Side-chain recognition between a minibinder and a DUF2116 zinc-ribbon protein

The target, a DUF2116 family Zn-ribbon domain-containing protein from Rikenellaceae (possibly a single domain of it): MEEENRYCPNCNGLISGRSDKRFCSDSCRTMYNNRIYRERREEVARIDRILKKNHAIIEKLYAMGERRISFVALFGMGFNFDYMTSLRENPDTGSSFIIGCYDYSYIIGNDGTVVIDRKRTTLL

The starting design, a helical minibinder of 92 residues: QEEEEDKKLIEQVIFQLFQFARFNDRSALEEAQELLRGFSKEQVEMLQKEFEEAFKNGDDKKAEKAKRVLKALLANPDSGDAEILLKYIEEQ

Predicted complex (target, then binder):
């Protein structure tokens, strides 16, 4: 007598048959796996959009000649300070970080001033 | 000119509150509190307006934390102890 029921992760239908069966059908297994793959790619795409928006903001400011901007102003433009492409200690201070946004960098000062710079090409 | 200095001070308070919200940086909270002690009622009103404008499009949990911290600081302007303020914030 089987007293515990197993339910398909895709359709929530009852699974019958072998104890190692995880889905009610091959169709449900394929649908479930495709959904999981899509969801994972959607999260990557979400973060990618954030990073691209950050890059567009810095790129525009740099092209306009802005090298210094307040943290508050940059935040108000929609810049997301939680996402970056690199982070390293500022060798000159030890108490600040050089933050990367693709081919640009910025440093957040203790007074809330953000200094924007362009990374030199690391390719020879 | 006087408005430029007020705006700089207001932005410094907002920055320090956000640094506290991001990192639990106690020195940022203390800096914000010290700056606020010197604010006039007019400067507080400007701060509140600029704070709302800066974060009006934010569904950022850190922005909400910074709002709660600001509210606690304004309600307890003479508190000399950041830990008392933190307990007040937690009780809200």
């Amino acid at each position: 007598m089987e007293e515990e029921n197993r339910y398909c992760p895709n359709c929530n239908g009852l699974i019958s048959g072998r104890s190692d069966k995880r889905f009610c059908s091959d169709s449900c297994r394929t649908m479930y796996n495709n959904r999981i793959y899509r969801e994972r790619r959607e999260e990557v795409a979400r973060i990618d959009r954030i990073l691209k928006k950050n890059h567009a903001i810095i790129e525009k400011l740099y092209a306009m000649g802005e090298r210094r901007i307040s943290f508050v102003a940059l935040f108000g433009m929609g810049f997301n300070f939680d996402y970056m492409t690199s982070l390293r200690e500022n060798p000159d201070t030890g108490s600040s970080f050089i933050i990367g946004c693709y081919d640009y960098s910025y440093i957040i000062g203790n007074d809330g001033t953000v200094v924007i710079d362009r990374k030199r090409t690391t390719l020879l | 000119q006087e408005e430029e200095e007020d705006k700089k001070l207001i932005e410094q308070v907002i920055f320090q509150l956000f640094q506290f919200a991001r990192f639990n940086d106690r020195s940022a909270l203390e800096e914000a509190q010290e700056l606020l002690r010197g604010f006039s009622k007019e400067q507080v009103e400007m701060l509140q307006k600029e704070f709302e404008e800066a974060f009006k499009n934010g569904d950022d949990k850190k922005a909400e934390k910074a709002k709660r911290v600001l509210k606690a600081l304004l309600a307890n302007p003479d508190s000399g102890d950041a830990e008392i303020l933190l307990k007040y914030i937690e009780e809200q």

The site on the target combined a hydrophobic helical patch (Phe71, Val72 and Phe75) with polar groups nearby: Ser70 on a strand, a loop bearing Phe81 and Asp82, and a turn running from Ile108 to Gly112. The binder faced it with helix 1, helix 3, the following loop and the start of helix 4. All structures and outcomes described here were computed, and none was measured in an experiment.

Each variant was made from, and compared with, the best design up to that point, called the template. Edits always refer to the binder.

1. The edits were Glu11Asp/Gly58Lys. Glu11, in helix 1, had hydrogen-bonded to target Ser70 and rested against Val72, while the loop residue Gly58 had no lasting contact. The pair was predicted to improve binding and became the template. Asp11 kept both interactions with a shorter side chain, and Lys58 lay against target Phe75. The methylenes of lysine can cover an aromatic ring as glycine cannot, although either edit could have supplied the gain.

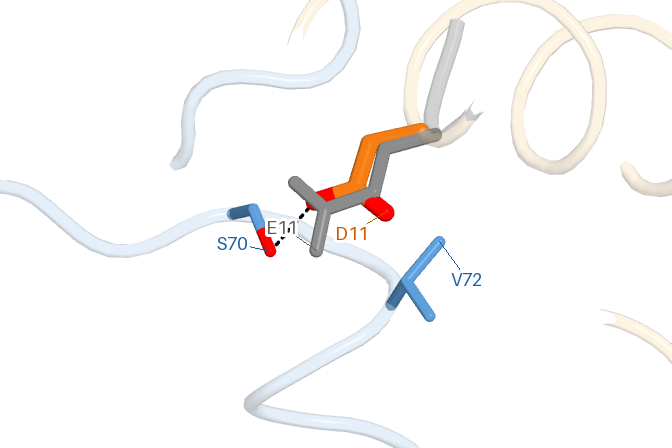
Glu11Asp beside target Ser70 and Val72, with the old side chain gray, the new one orange and target residues blue, as in all close-ups. Here and below, any dashes link polar atoms that lie close in one sampled model; the text goes by what most predictions agree on, which may be fewer bonds.

2. Ala54Val/Phe55Met altered adjacent positions in helix 3, where Ala54 had grazed target Val72 and Phe75, and Phe55 had leaned on Phe75. This variant scored above the template and replaced it. Val54 now fitted against both target residues, whereas Met55 held no persistent contact in this model. The branched valine probably filled space that alanine had left open on the hydrophobic patch.

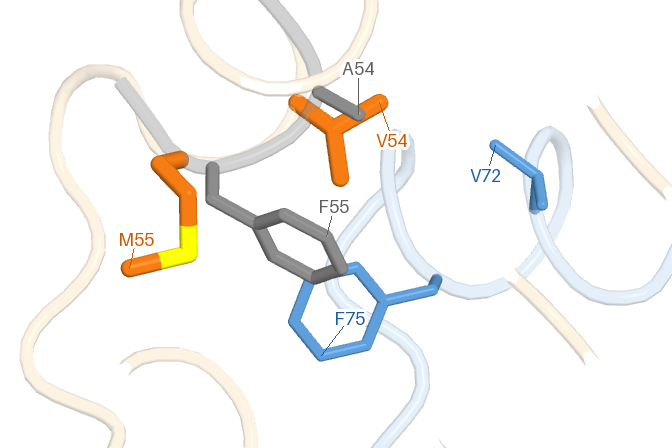
Ala54Val and Phe55Met with target Val72 and Phe75.

3. In Phe15Ala/Asp60Asn, the helix 1 edit removed a ring that had touched target Phe71, Ile108, Asn110, Asp111 and Gly112. Asp60, in the loop, had only brushed Phe75. The predicted effect was strongly negative, and the template was kept. No reliable bound arrangement emerged. Loss of the ring was the likelier cause, since a methyl group could hardly span the distance from Phe71 to the turn.

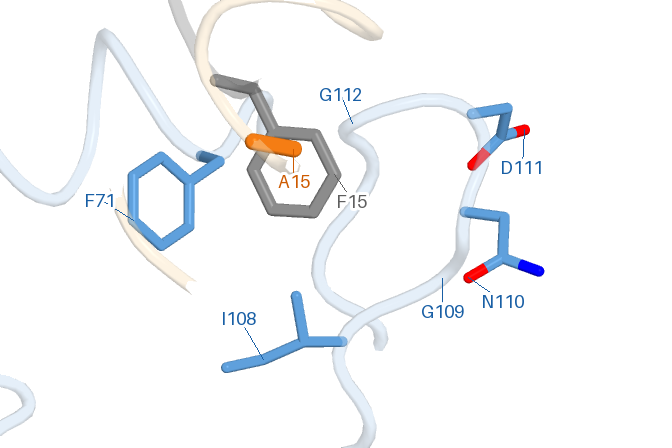
Phe15Ala with target Phe71 and the segment from Ile108 to Gly112.

4. Arg22Trp/Asp60Phe introduced two aromatic residues. In the template, Arg22 of helix 1 donated a hydrogen bond to the backbone of target Phe81 and formed a salt bridge with Asp82, and Asp60 skimmed Phe75. The variant was computed to be highly unfavorable. Trp22 lay against target Phe75, Phe81 and Asp82, and Phe60 against Phe75, but both polar links of the arginine were gone. So were the hydrogen bonds from binder Asp11 to target Ser70 and from binder Gln16 to the Asn110 backbone. Added nonpolar contact apparently did not compensate.

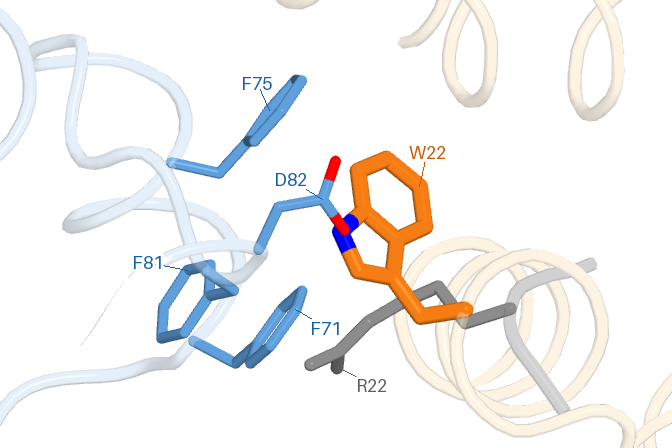
Arg22Trp with target Phe71, Phe75, Phe81 and Asp82.

5. Gln12Arg/Asp60Val changed a helix 1 glutamine that rested on target Asp111, along with the aspartate at the edge of Phe75. The combination was predicted to diminish binding and was dropped. Arg12 still touched Asp111 but formed no salt bridge, and Val60 had no regular partner. These small contact changes did not explain the decline.

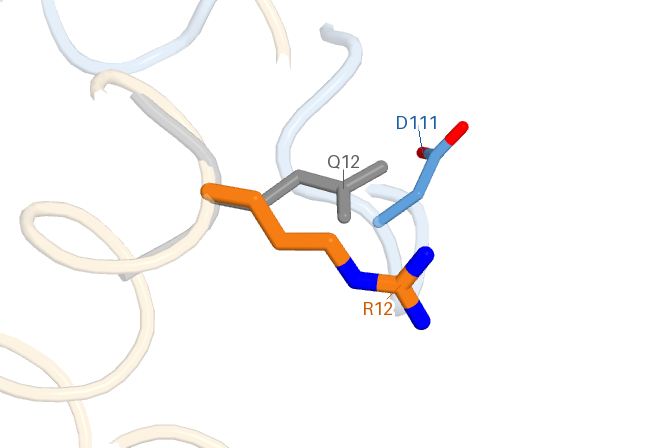
Gln12Arg next to target Asp111.

6. Gln16Asn/Lys58Leu involved two hydrogen-bond donors. Gln16, in helix 1, had reached the backbone of target Asn110, and Lys58, in the current template, both covered Phe75 and bonded to its backbone. The variant scored far below the template. Asn16, a methylene shorter, no longer engaged the target. Leu58 stayed on Phe75, joined by binder Asn57, but its side chain could donate no hydrogen bond. Either missing bond may have contributed.

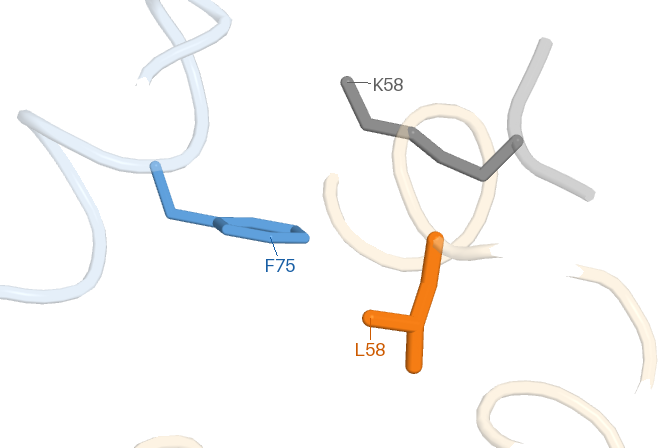
Lys58Leu at target Phe75, with the old binder superposed on the new pose.

7. Asp11Leu/Phe15Lys/Lys62Tyr replaced the partner of target Ser70 and Val72, the ring between target Phe71 and the turn, and a helix 4 lysine that made glancing contact with Asp82. Together the edits were predicted to impair binding severely. The binder could not be placed with confidence. Removing a hydrogen-bond acceptor while putting a charge in an aromatic residue's place offered a plausible explanation.

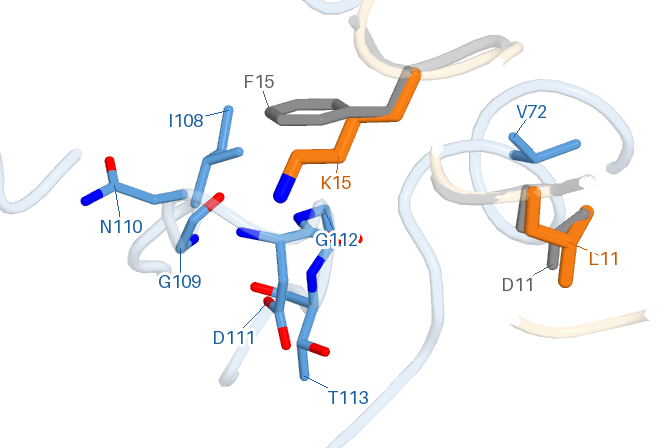
Phe15Lys and Asp11Leu, overlaid on the template's pose, with target Val72 and Ile108 through Thr113.

8. Asp11Lys/Lys58Glu reversed two charges, at the aspartate bonded to target Ser70 and the lysine bonded to the Phe75 backbone. The predicted effect was large and negative, and no dependable pose was found. Although the binder's net charge was unchanged, lysine cannot accept a hydrogen bond from a hydroxyl, and a glutamate carboxylate cannot donate one to a carbonyl. The location of each group probably mattered more than the sum.

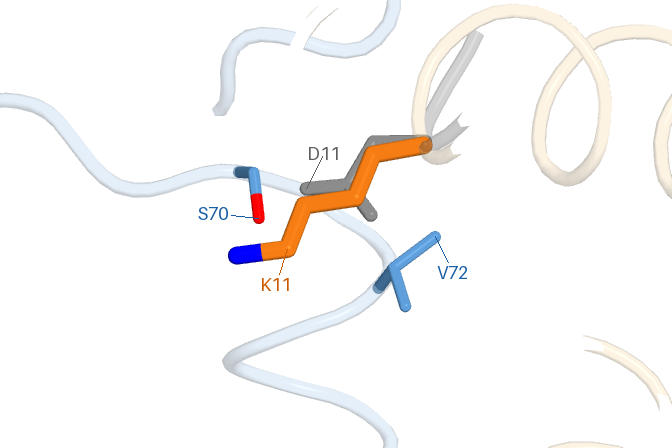
Asp11Lys with target Ser70 and Val72.

9. The edits Phe18Met/Arg22Glu/Val54Tyr spanned both main helices. Phe18 had sat against target Phe71 and Phe75, Arg22 had held Phe81 and Asp82, and Val54 had covered Val72 and Phe75. This set was computed to be very unfavorable, and the position of the binder became uncertain. Glu22 would have faced a like charge in Asp82, and Tyr54 may have been too bulky, but the causes could not be separated.

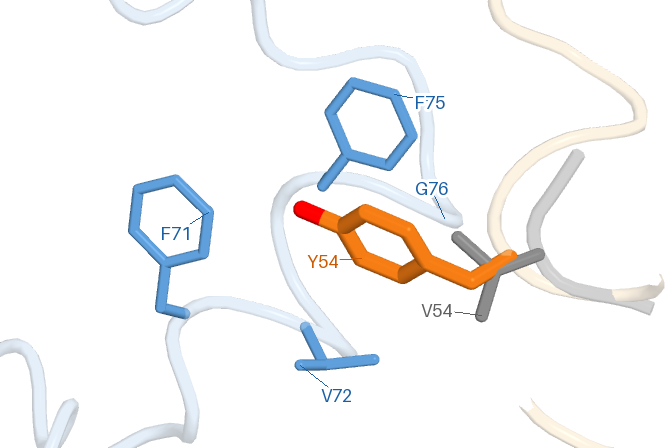
Val54Tyr, overlaid on the template's pose, with target Phe71, Val72, Phe75 and Gly76.

10. Ile14Val/Arg22Val shortened two residues of helix 1, the isoleucine that touched target Val72 and the arginine that reached Phe81 and Asp82. Predicted binding diminished sharply. The modelling gave no trustworthy complex. Valine could supply neither the reach nor the charge of arginine, and two valines, which are relatively poor helix formers, may also have weakened the helix.

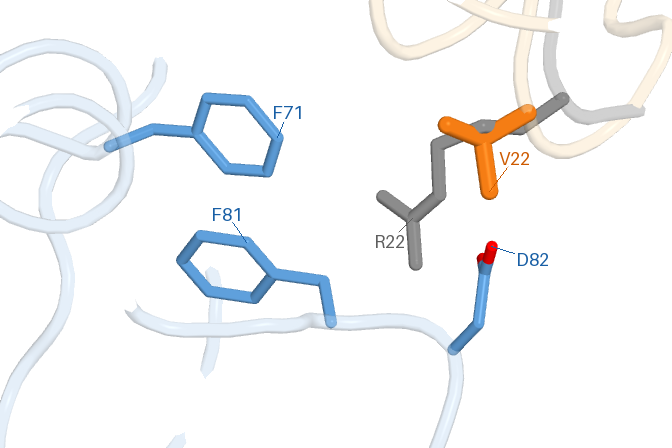
Arg22Val, overlaid on the template's pose, with target Phe71, Phe81 and Asp82.

11. Asp11Ala/Arg22Tyr/Lys58Thr exchanged the residues that hydrogen-bonded to target Ser70, Phe81 and Phe75, respectively. The variant scored well below the template and yielded no credible docking geometry. Tyrosine and threonine offer hydroxyl groups, but these presumably could not stand in for long, flexible, cationic side chains, particularly with the carboxylate at position 11 also absent.

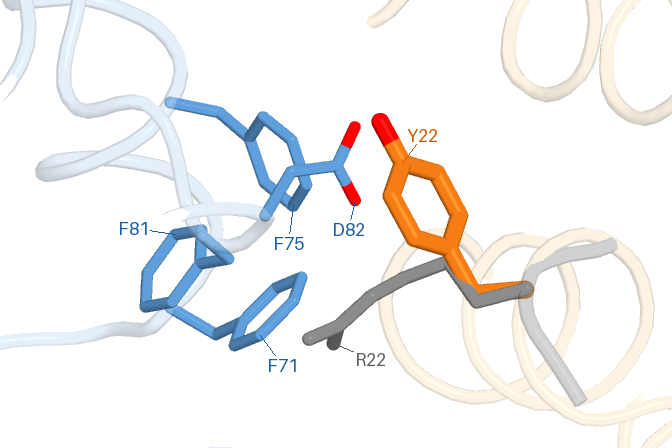
Arg22Tyr with target Phe71, Phe75, Phe81 and Asp82.

12. Asp11Ala/Ala63Ser paired an edit opposite target Ser70 and Val72 with one in helix 4, where Ala63 lay just within reach of Phe75. It was predicted to impair binding greatly. Ala11 still met Val72, and Ser63 remained marginal, so the one evident loss was the hydrogen bond to Ser70. This pointed to the carboxylate as important, though an effect of Ser63 on the binder's fold was not excluded.

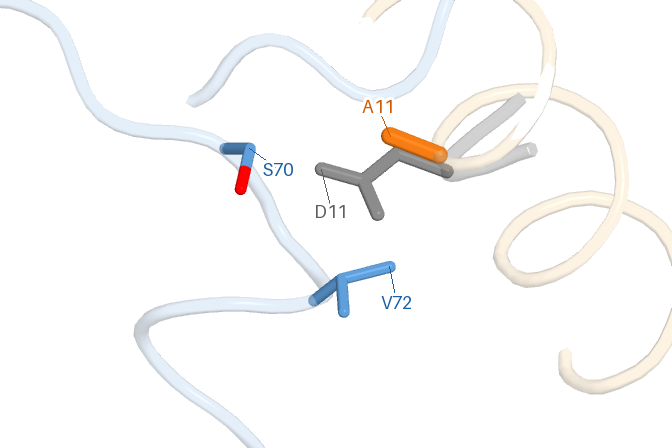
Asp11Ala with target Ser70 and Val72.

13. Asp11Leu/Asp60Phe put hydrophobic residues in place of two aspartates, one engaging target Ser70 and Val72 and the other at the fringe of Phe75. The computed result was strongly unfavorable. Leu11 retained the Val72 contact without the hydrogen bond, Phe60 found no stable partner, and binder Phe15 drew away from target Asn110. Leucine resembles aspartate in shape, which suggested that position 11 depended on polar chemistry.

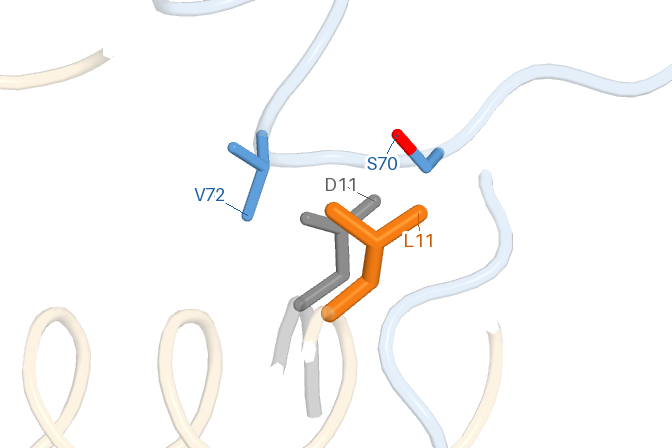
Asp11Leu with target Ser70 and Val72.

14. With Arg22Met/Lys58Ser, the binder gave up the cations that had bonded to target Phe81 and Asp82 and to the Phe75 backbone. The variant fell far below the template in predicted binding. Met22 settled on target Phe71, Ser58 touched Phe75 without a hydrogen bond, and the unedited Asp11 lost its bond to Ser70. As in variant 4, changes elsewhere had disturbed position 11, hinting that the polar contacts jointly held the binder in register.

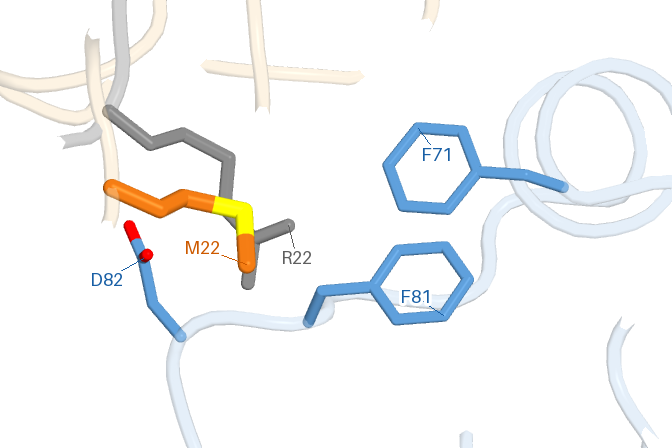
Arg22Met with target Phe71, Phe81 and Asp82.

15. Phe18Ile/Glu50Tyr/Gly80Gln changed the ring that lay on target Phe71 and Phe75, plus two residues with no sustained target contact, Glu50 in helix 3 and Gly80 in a loop. The edits were predicted to boost binding and were carried forward. Ile18 kept both aromatic partners, Tyr50 reached target Val72, and Gln80 stayed clear of the interface. Binder Gln12 released target Asp111, and Phe15 released Ile108 and Asn110. Better coverage of the hydrophobic patch may have outweighed these losses, though no single edit could be credited.

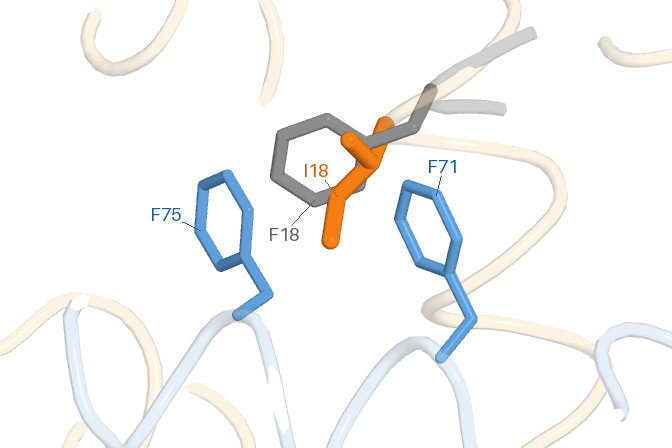
Phe18Ile with target Phe71 and Phe75.

16. Asp11Ser/Ile18Val trimmed the aspartate at target Ser70 and Val72, and the isoleucine at Phe71 and Phe75. The predicted effect was negative, so the template stood. Ser11 made no hydrogen bond and scarcely reached Val72, while Val18 kept both partners. Binder Phe15 regained target Ile108, Gln16 bonded to the Asn110 backbone, and Gln19 met Phe71. These additions seemingly did not offset the lost bond to Ser70 or the smaller side chain at position 18.

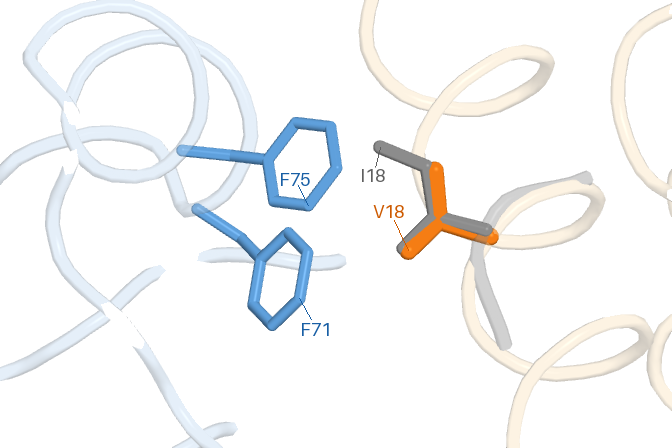
Ile18Val with target Phe71 and Phe75.

17. Phe15Met/Arg22Asn replaced the ring then touching target Phe71, Asp111 and Gly112, and the arginine bound to Phe81 and Asp82. The pair was computed to be markedly unfavorable and was set aside. Met15 contacted target Phe71, Asn110 and Gly112, but Asn22 hardly reached its partners. Binder Gln19 and Phe23 picked up target Phe71 and Phe81, respectively, while Asp11 lost Ser70. A short, neutral amide was probably a poor substitute for arginine, and the methionine may have added to the cost.

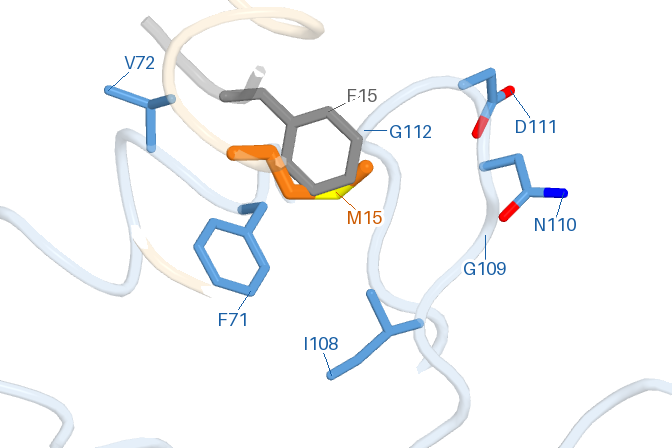
Phe15Met with target Phe71, Val72 and Ile108 through Gly112.

The best design overall was variant 15, which carried Glu11Asp/Phe18Ile/Glu50Tyr/Ala54Val/Phe55Met/Gly58Lys/Gly80Gln. It scored far above the starting design, and its interface was predicted with confidence. In its model, binder Met55 also rested on target Phe75, and Lys62 formed a salt bridge with Asp82.

Its sequence was: QEEEEDKKLIDQVIFQLIQFARFNDRSALEEAQELLRGFSKEQVEMLQKYFEEVMKNKDDKKAEKAKRVLKALLANPDSQDAEILLKYIEEQ

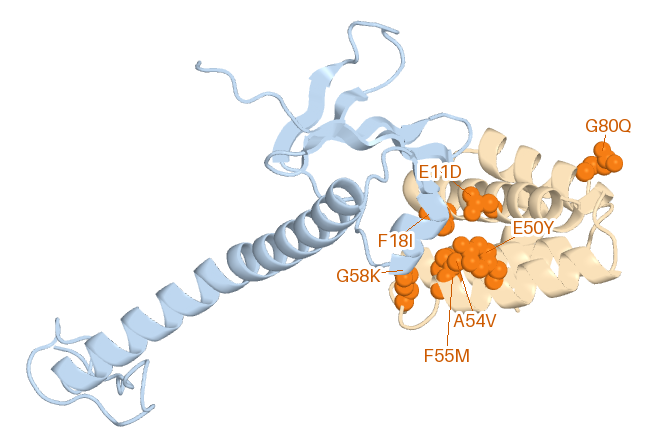
The whole final complex, with the target pale blue, the binder pale orange and the side chains that differ from the start shown as orange spheres.

For this target, the predictions favored a hydrophobic center held in place by specific polar contacts. Binder Ile14, Tyr50 and Val54 covered target Val72, while Ile18, Val54 and Met55 covered Phe75. Medium-sized branched residues suited positions 18 and 54, and phenylalanine was preferred at 15, between target Phe71 and the turn. Around this center, the models favored aspartate at 11 for target Ser70, arginine at 22 for the Phe81 backbone and Asp82, and lysine at 58 for the ring and backbone of Phe75. Lys62 gave Asp82 a second cationic partner.

The predictions argued against reversing the charges at 11, 22 and 58, or trading those residues for short or hydrophobic ones, even where new contacts appeared. Every variant that replaced Asp11, Phe15, Arg22 or Lys58 scored below its template, as did each that altered the peripheral Asp60. Because edits always came in groups, these preferences remained inferences, best supported at positions 11 and 22, where the most alternatives were tried.